# Fitting a helical minibinder to a regulator of nucleoside diphosphate kinase

A tyrosine one step from the end of the target chain marks the edge of this binding site, which also takes in a short helix and a long loop. The target is the regulator of nucleoside diphosphate kinase from Syntrophorhabdus sp. PtaB.Bin047, and the binder is a 94-residue minibinder. Every structure and outcome here comes from computation, with no affinity measured.

Target sequence: MKPKEVCITQLDMERLRAHIAVSGGDSADVLEQKLASARIVCSKDVPGDTITMNSVVRIRYVDTGEEHTFALVFPGNRIETNAISVMGRAGAALLGCREKDVVEWQVPAGRKRVQVLEVLYQPERMGKYYG

Starting binder: MKELLDLMQRLQYFALYLIFKFLKTSTKKERKEFKKLISKDFKEYQKEMEEIGKEIEKSGEEEAEKLRKEIVKASLKFAKSILKYRDEIIKKRN

Backbone model:
């Protein structure tokens, strides 16, 4: 089963590429591949239920039913207490996904699977293209 | 104090914009060199912003102007490093 093509805003793409270029990291290859295969759209055209940078998202772990709410952020800009880094495995996997998607990523203990329940806040839906 | 957090994010995005603008026209070799030159400054900038963010969380409005100046100072220092290393690399071209 092939993953669905994701939408990523042009501003997010540019910021991610800049960040990857100066920091690198183990998830950089995953993010670069996602950026290369994504449909790049203007911020005003991104669907409102798409996870973008600084979106606040509620997810449910498939195996336990536990729910978690967090903001998806760049590393080093962890102003929010419930935030995960886009450069981490979970964050890289979630970027560009939509409500109802089932998303997977590898961890040392195996594979994590979550369902995206709700995008509670998306800056682009509010016209906030700078976060 | 929400305004200070917004300022920090806007200035971080501006730094990323400066970096991207240079990288658009850079070679793979130049990007690798730029990463080597900027790496320490980037880590220092991230640490400074994290520390200021923690101060914002525990401070009142009487501290706001001081914290705003710290945000701007750290951001300007990093921006100058970006431009300095960009110029060093461009100078080697011709």
């Amino acid at each position: 089963m092939k993953p669905k093509e994701v939408c990523i805003t042009q501003l997010d793409m540019e910021r991610l590429r800049a960040h990857i270029a100066v920091s690198g990291g183990d998830s950089a290859d995953v993010l670069e591949q996602k950026l290369a295969s994504a449909r790049i759209v203007c911020s005003k055209d991104v669907p409102g239920d798409t996870i973008t940078m600084n979106s606040v998202v509620r997810i449910r772990y498939v195996d336990t039913g536990e729910e978690h709410t967090f903001a998806l952020v760049f590393p080093g800009n962890r102003i929010e207490t419930n935030a995960i880094s886009v450069m981490g495995r979970a964050g890289a996997a979630l970027l560009g996904c939509r409500e109802k998607d089932v998303v997977e990523w590898q961890v040392p203990a195996g594979r994590k699977r979550v369902q995206v329940l709700e995008v509670l806040y998306q800056p682009e839906r509010m016209g906030k293209y700078y976060g | 104090m929400k305004e200070l957090l917004d300022l920090m994010q806007r200035l971080q995005y501006f730094a990323l914009y400066l970096i991207f603008k240079f990288l658009k026209t850079s070679t793979k070799k130049e990007r690798k060199e730029f990463k080597k030159l900027i790496s320490k400054d980037f880590k220092e900038y991230q640490k400074e912003m994290e520390e200021i963010g923690k101060e914002i969380e525990k401070s009142g409005e009487e501290e706001a102007e001081k914290l705003r100046k710290e945000i701007v100072k750290a951001s300007l220092k990093f921006a100058k490093s970006i431009l300095k290393y960009r110029d060093e690399i461009i100078k080697k071209r011709n």

The binder initially met the target with its first two helices. Each candidate was built on, and compared with, the parent sequence, meaning the best design up to that point.

Candidate 1. F20Y/K80N/I89V gave a much poorer predicted binder, with no reliable bound structure. Binder Phe20 had rested against target Glu14 and Arg17, while the other two positions, in helix 3, had no lasting target contact. The contacts could not show which replacement was responsible.

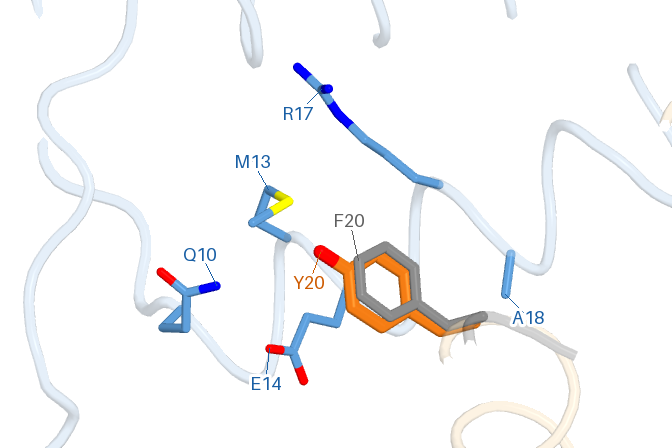
F20Y near target Glu14, Arg17 and Ala18, with the old side chain gray, the new one orange and target residues blue. These views use one predicted model apiece and draw its polar contacts as dashes; the text follows the consensus of the predictions, so the two can differ.

Candidate 2. With F42M, predicted binding was greatly reduced. Phe42, in binder helix 2, had covered target His19, Val22 and Ser23, and the variant found no convincing pose. Methionine is also hydrophobic, so this single replacement suggested that the patch needs the breadth and rigidity of a ring.

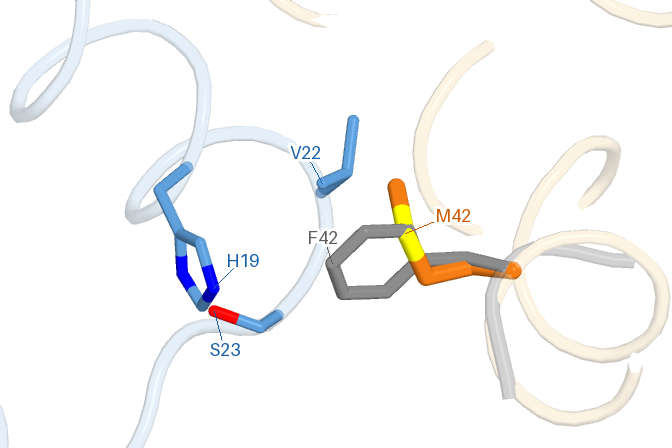
F42M overlaid on the parent pose, beside target His19, Val22 and Ser23.

Candidate 3. F20E/E44K reduced predicted binding. Binder Glu20 still touched target Glu14 but lost the contact with Arg17, and position 44 stayed off the interface. Bringing two negative charges together was the likely cost.

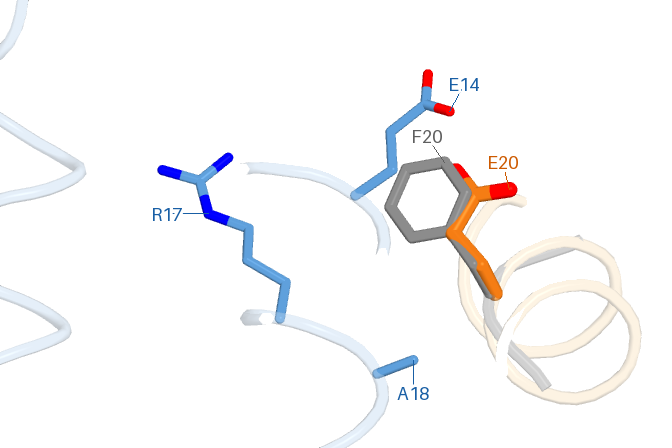
F20E beside target Glu14, Arg17 and Ala18.

Candidate 4. R10F/I19E/K35H was a far poorer predicted binder and could not be placed confidently. Binder Ile19 had packed against target Ala18 and Val22, Lys35 had also touched that valine, and Arg10 had no stable partner. A carboxylate on this nonpolar patch was a plausible culprit, though not an isolated one.

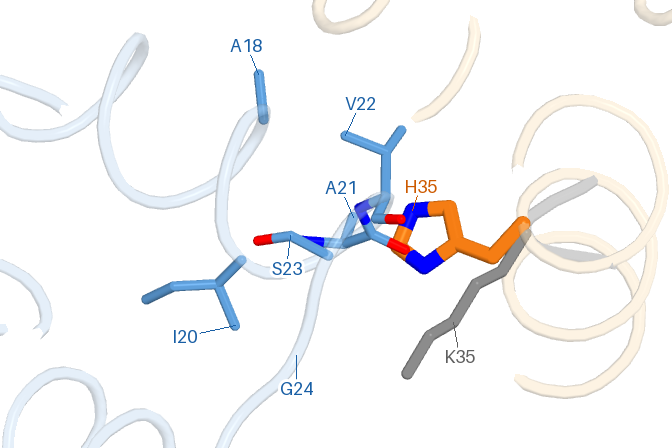
K35H overlaid on the parent pose, near target Ala21, Val22 and Ser23.

Candidate 5. Predicted binding was sharply reduced by L23A/F42Q, leaving no dependable pose. The binder gave up the leucine that touched target Ala21 and the ring over target His19, Val22 and Ser23. Both replacements removed hydrophobic surface, and candidate 2 suggested that losing the ring could have been enough.

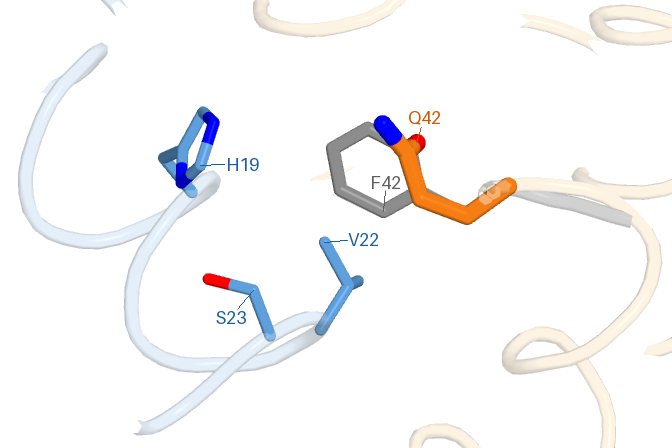
F42Q overlaid on the parent pose, facing target His19, Val22 and Ser23.

Candidate 6. Y13E/F20L made a much poorer predicted binder, whose placement was uncertain. Binder Tyr13 had lain against target Arg15, Phe74 and Tyr130 while hydrogen bonding to Asn54. Glutamate offers no comparable flat surface, but the binder also lost its ring at position 20, so the blame could not be divided.

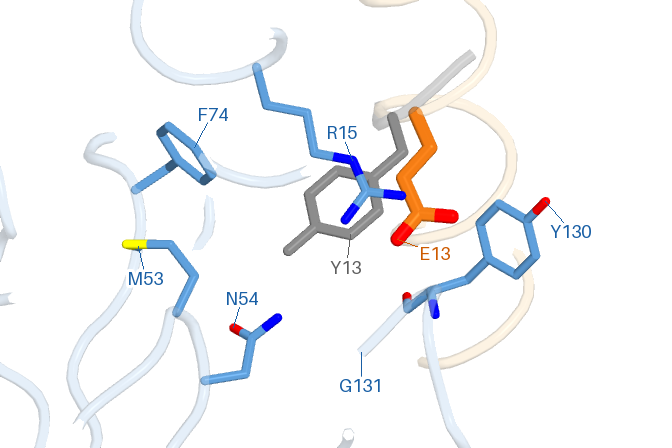
Y13E overlaid on the parent pose, among target Arg15, Asn54, Phe74 and Tyr130.

Candidate 7. L5Y left predicted binding essentially unchanged. This helix 1 position switched from target Ile79 to Arg78, and binder Gln12 stopped packing against target Asn77. The exchange appeared roughly even, and the parent sequence stayed.

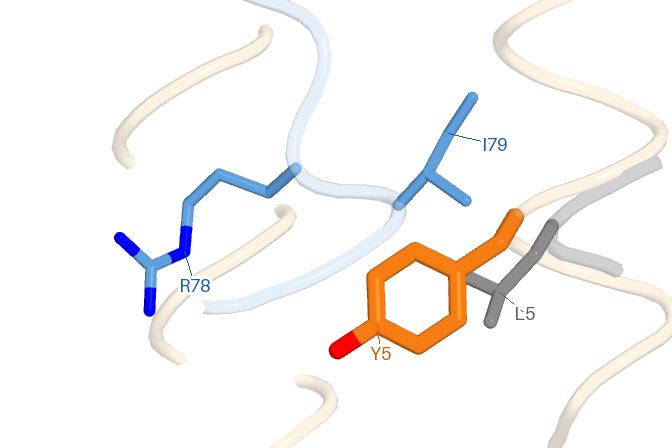
L5Y next to target Arg78 and Ile79.

Candidate 8. For F20L/L23Y, predicted binding was strongly reduced and no trustworthy complex emerged. The binder lost a ring beside target Glu14 and Arg17 and gained one beside target Ala21. Either less coverage at the first spot or crowding at the second might explain it.

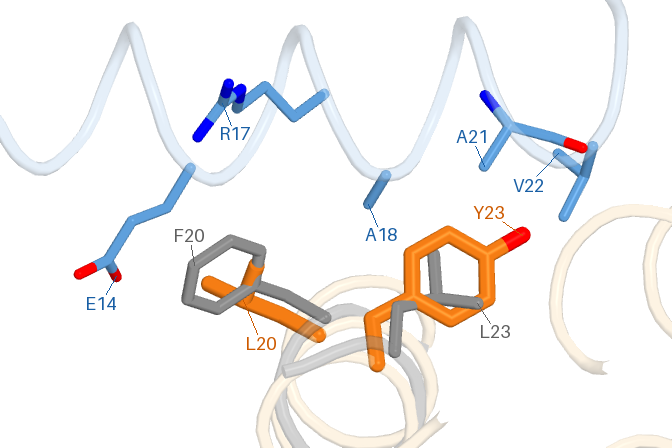
F20L/L23Y overlaid on the parent pose, along target Glu14, Arg17, Ala18 and Ala21.

Candidate 9. Q9I produced a better predicted binder. Binder Gln9 had hydrogen bonded to target Asn54, whereas isoleucine packed against target Tyr130. Binder Asp6 gained a salt bridge to target Lys128 and a hydrogen bond to Tyr130, and binder Leu16 reached target Phe74, although packing at binder Gln12 and Leu23 loosened. A nonpolar side chain apparently seated the helix better here. This became the parent sequence.

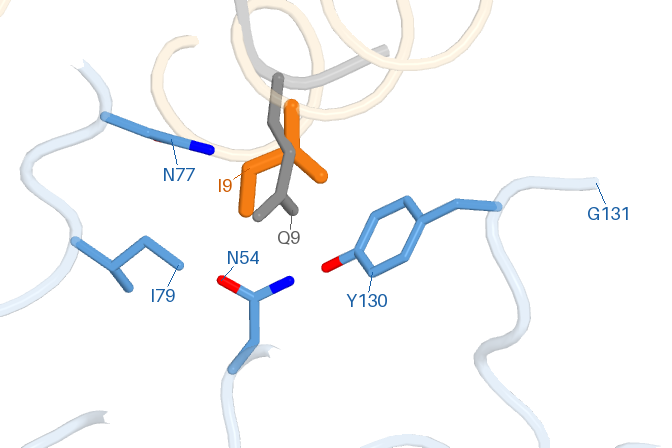
Q9I among target Asn54, Asn77, Ile79 and Tyr130.

Candidate 10. L23F/E50K/K54R greatly reduced predicted binding, and the pose became unreliable. Binder Leu23 had only grazed target Arg17, Ala18 and Ala21, and the two helix 2 positions had only brushed the target loop around Arg78. Such light contacts explained little, though added bulk at 23 or extra positive charge near that arginine may have hurt.

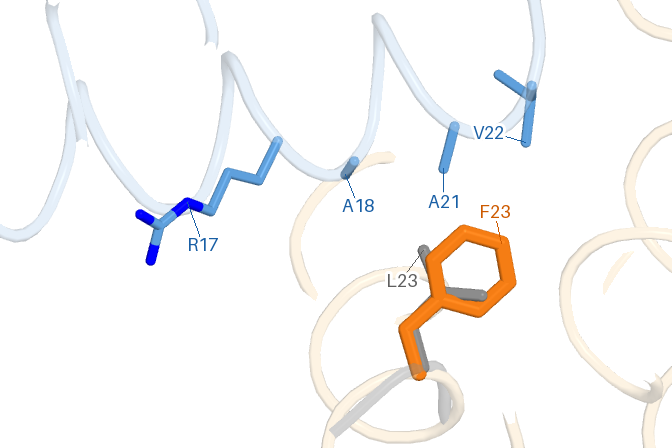
L23F overlaid on the parent pose, near target Arg17, Ala18 and Ala21.

Candidate 11. Predicted binding improved with L5Y/F20Y/G53N. Where leucine had skimmed target Ile79, binder Tyr5 spread across Arg78, Ile79 and Glu80. Binder Tyr20 kept the contact with target Glu14. Binder Asn53, replacing a glycine with no steady contact, hydrogen bonded to the backbone of target Gly76 and packed against Arg78. Binder Asp6 and Ile9 lost contacts with target Tyr130, but a wider hold on the loop may have compensated. No replacement could be credited alone, and all three entered the parent sequence.

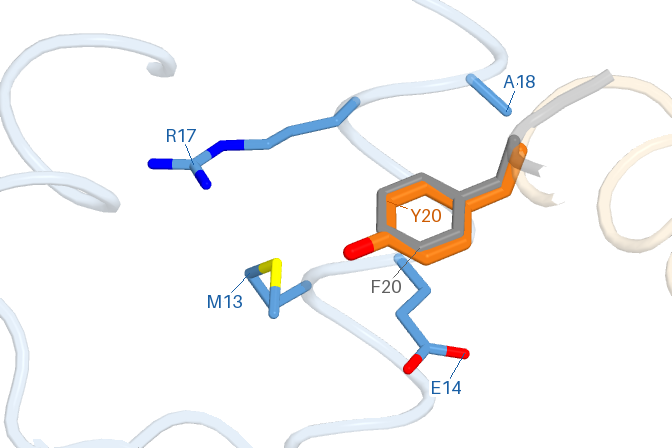
F20Y beside target Met13, Glu14, Arg17 and Ala18.

Candidate 12. Y13R/Y20L/E50F was a much poorer predicted binder, lacking a credible pose. It removed the binder tyrosines at target Phe74 and Glu14 and put a ring at position 50, which had scarcely reached target Gly76. Arginine at 13 may also have been repelled by target Arg15.

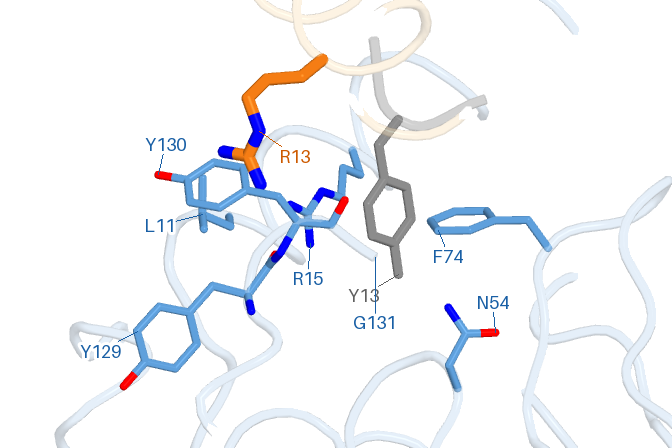
Y13R overlaid on the parent pose, near target Arg15, Asn54, Phe74 and Tyr130.

Candidate 13. With Y13S/E57Q, predicted binding was heavily reduced. Binder Ser13 hydrogen bonded to target Arg15 and the backbone of Tyr130, but lost the ring's packing and its bond to Asn54. Binder Gln57 also gave up the glutamate's salt bridge with target Arg78. The new hydrogen bonds seemed unable to cover these combined losses.

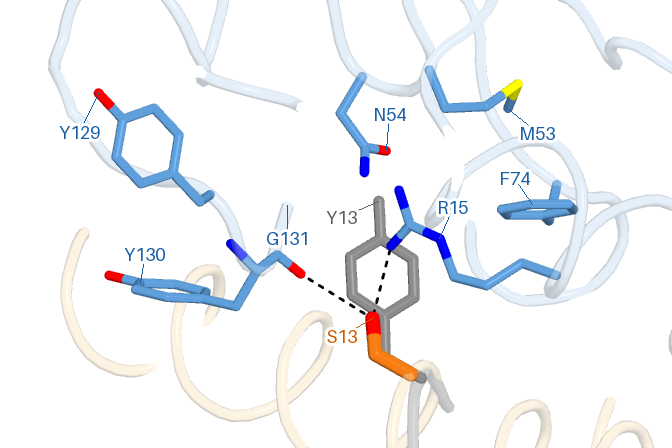
Y13S among target Arg15, Asn54, Phe74 and Tyr130.

Candidate 14. Q12N/E70K yielded a better predicted binder. The shorter amide at 12 kept its hydrogen bond to target Asn77 and now packed against it, while letting go of Phe74 and the backbone of Pro75. Binder Lys2 reached target Glu80 and binder Ile9 regained target Tyr130, as binder Tyr5 left target Ile79. A snugger loop fit was plausible, but an indirect effect of Lys70, away from the interface in binder helix 3, could not be excluded. Both replacements joined the parent sequence.

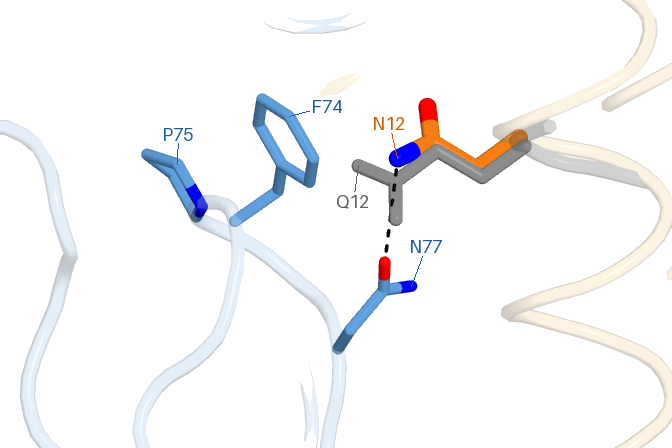
Q12N beside target Phe74, Pro75 and Asn77.

Candidate 15. Y13E/K35L/Q46Y reduced predicted binding by a wide margin. Binder Glu13 formed a salt bridge with target Arg15 and kept the bond to Asn54, yet lost Phe74 and Tyr130. Binder Leu35 added target Ala21 to its Val22 contact, and binder Tyr46 engaged target His19 and Pro75. Meanwhile, the binder's bonds to target Lys128 and Asn77 broke. The new contacts probably could not replace the ring at 13.

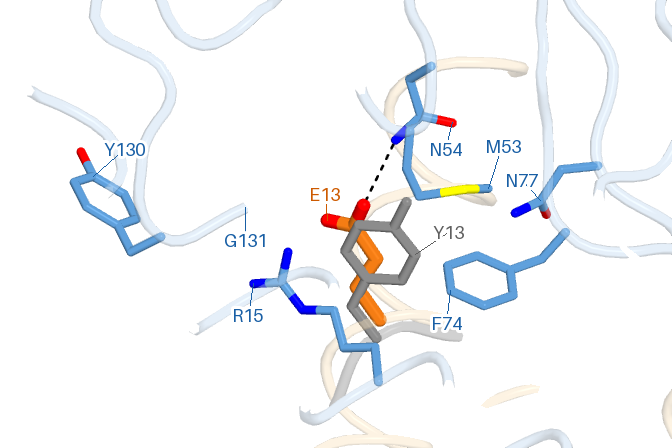
Y13E among target Arg15, Asn54, Phe74 and Tyr130.

Candidate 16. A far poorer predicted binder came from I9L/L16F. Binder Leu9 moved from target Asn77 and Tyr130 to Ile79 and Gly131. Binder Phe16 kept target Ala18 and His19 but lost Arg15 and Phe74. Contacts with target Glu80 and Lys128 also vanished, suggesting that one or both new shapes displaced helix 1.

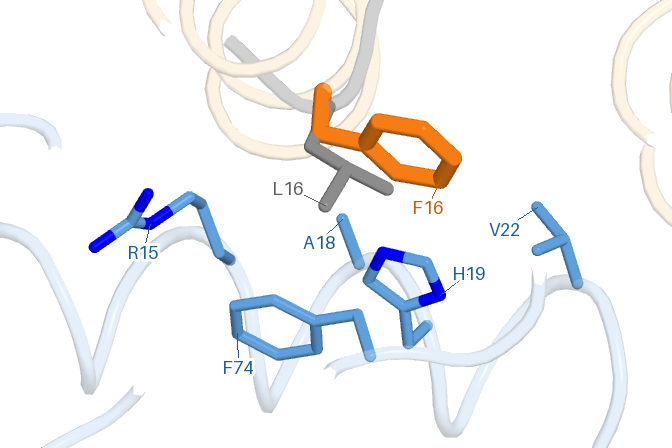
L16F near target Arg15, Ala18, His19 and Phe74.

Candidate 17. K2M/L16Y/F42L left predicted binding greatly reduced. Binder Met2 lost target Glu80, and binder Leu42 held only Val22 of the ring's three target partners. Binder Tyr16 lost target Arg15 and Phe74, just as phenylalanine had, hinting that a ring fits poorly there, though F42L may itself have been costly.

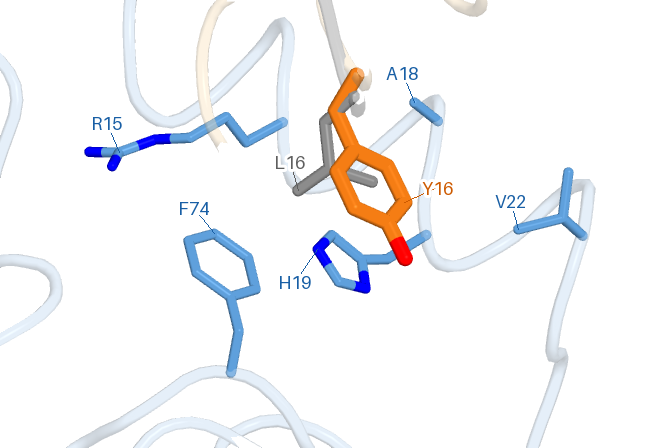
L16Y near target Arg15, Ala18, His19 and Phe74.

The best design overall was candidate 14, carrying L5Y/Q9I/Q12N/F20Y/G53N/E70K. It was a far better predicted binder than the start, with a confidently modelled interface.

Final binder: MKELYDLMIRLNYFALYLIYKFLKTSTKKERKEFKKLISKDFKEYQKEMEEINKEIEKSGEEEAEKLRKKIVKASLKFAKSILKYRDEIIKKRN

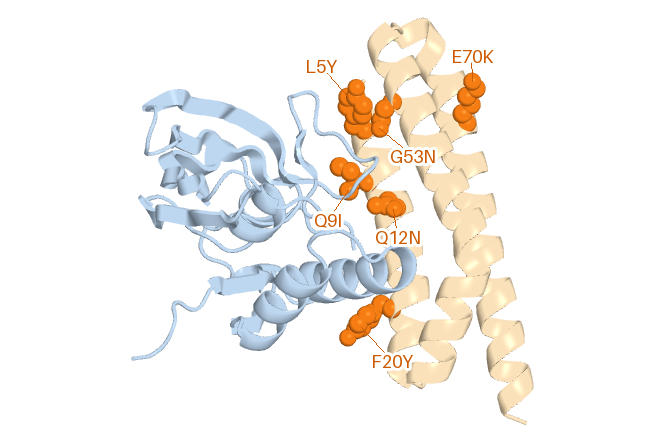
The final complex, with the target pale blue, the binder pale orange and side chains that differ from the start as orange spheres.

For this target, the predictions favor a hydrophobic center with a few well-placed polar contacts around it. Binder position 42 wants phenylalanine over target His19, Val22 and Ser23, and position 9 does better with isoleucine than glutamine beside target Tyr130. Those two preferences rest on single replacements.

The rest comes from grouped changes and contacts, so it is less certain. The models favor tyrosine at binder position 13, packing on target Arg15, Phe74 and Tyr130 and bonding to Asn54. They also favor leucine at 16 and 23, isoleucine at 19 and an aromatic ring at 20, all along the target helix. At the edges, binder Asn12 and Asn53 hydrogen bond to the target loop, binder Tyr5 lies across it, and binder Asp6 pairs with target Lys128.

The predictions argue against removing the rings at binder positions 13, 20 or 42, adding rings at 16 or 23, and placing negative charge beside target Glu14 or on the Ala18 and Val22 patch.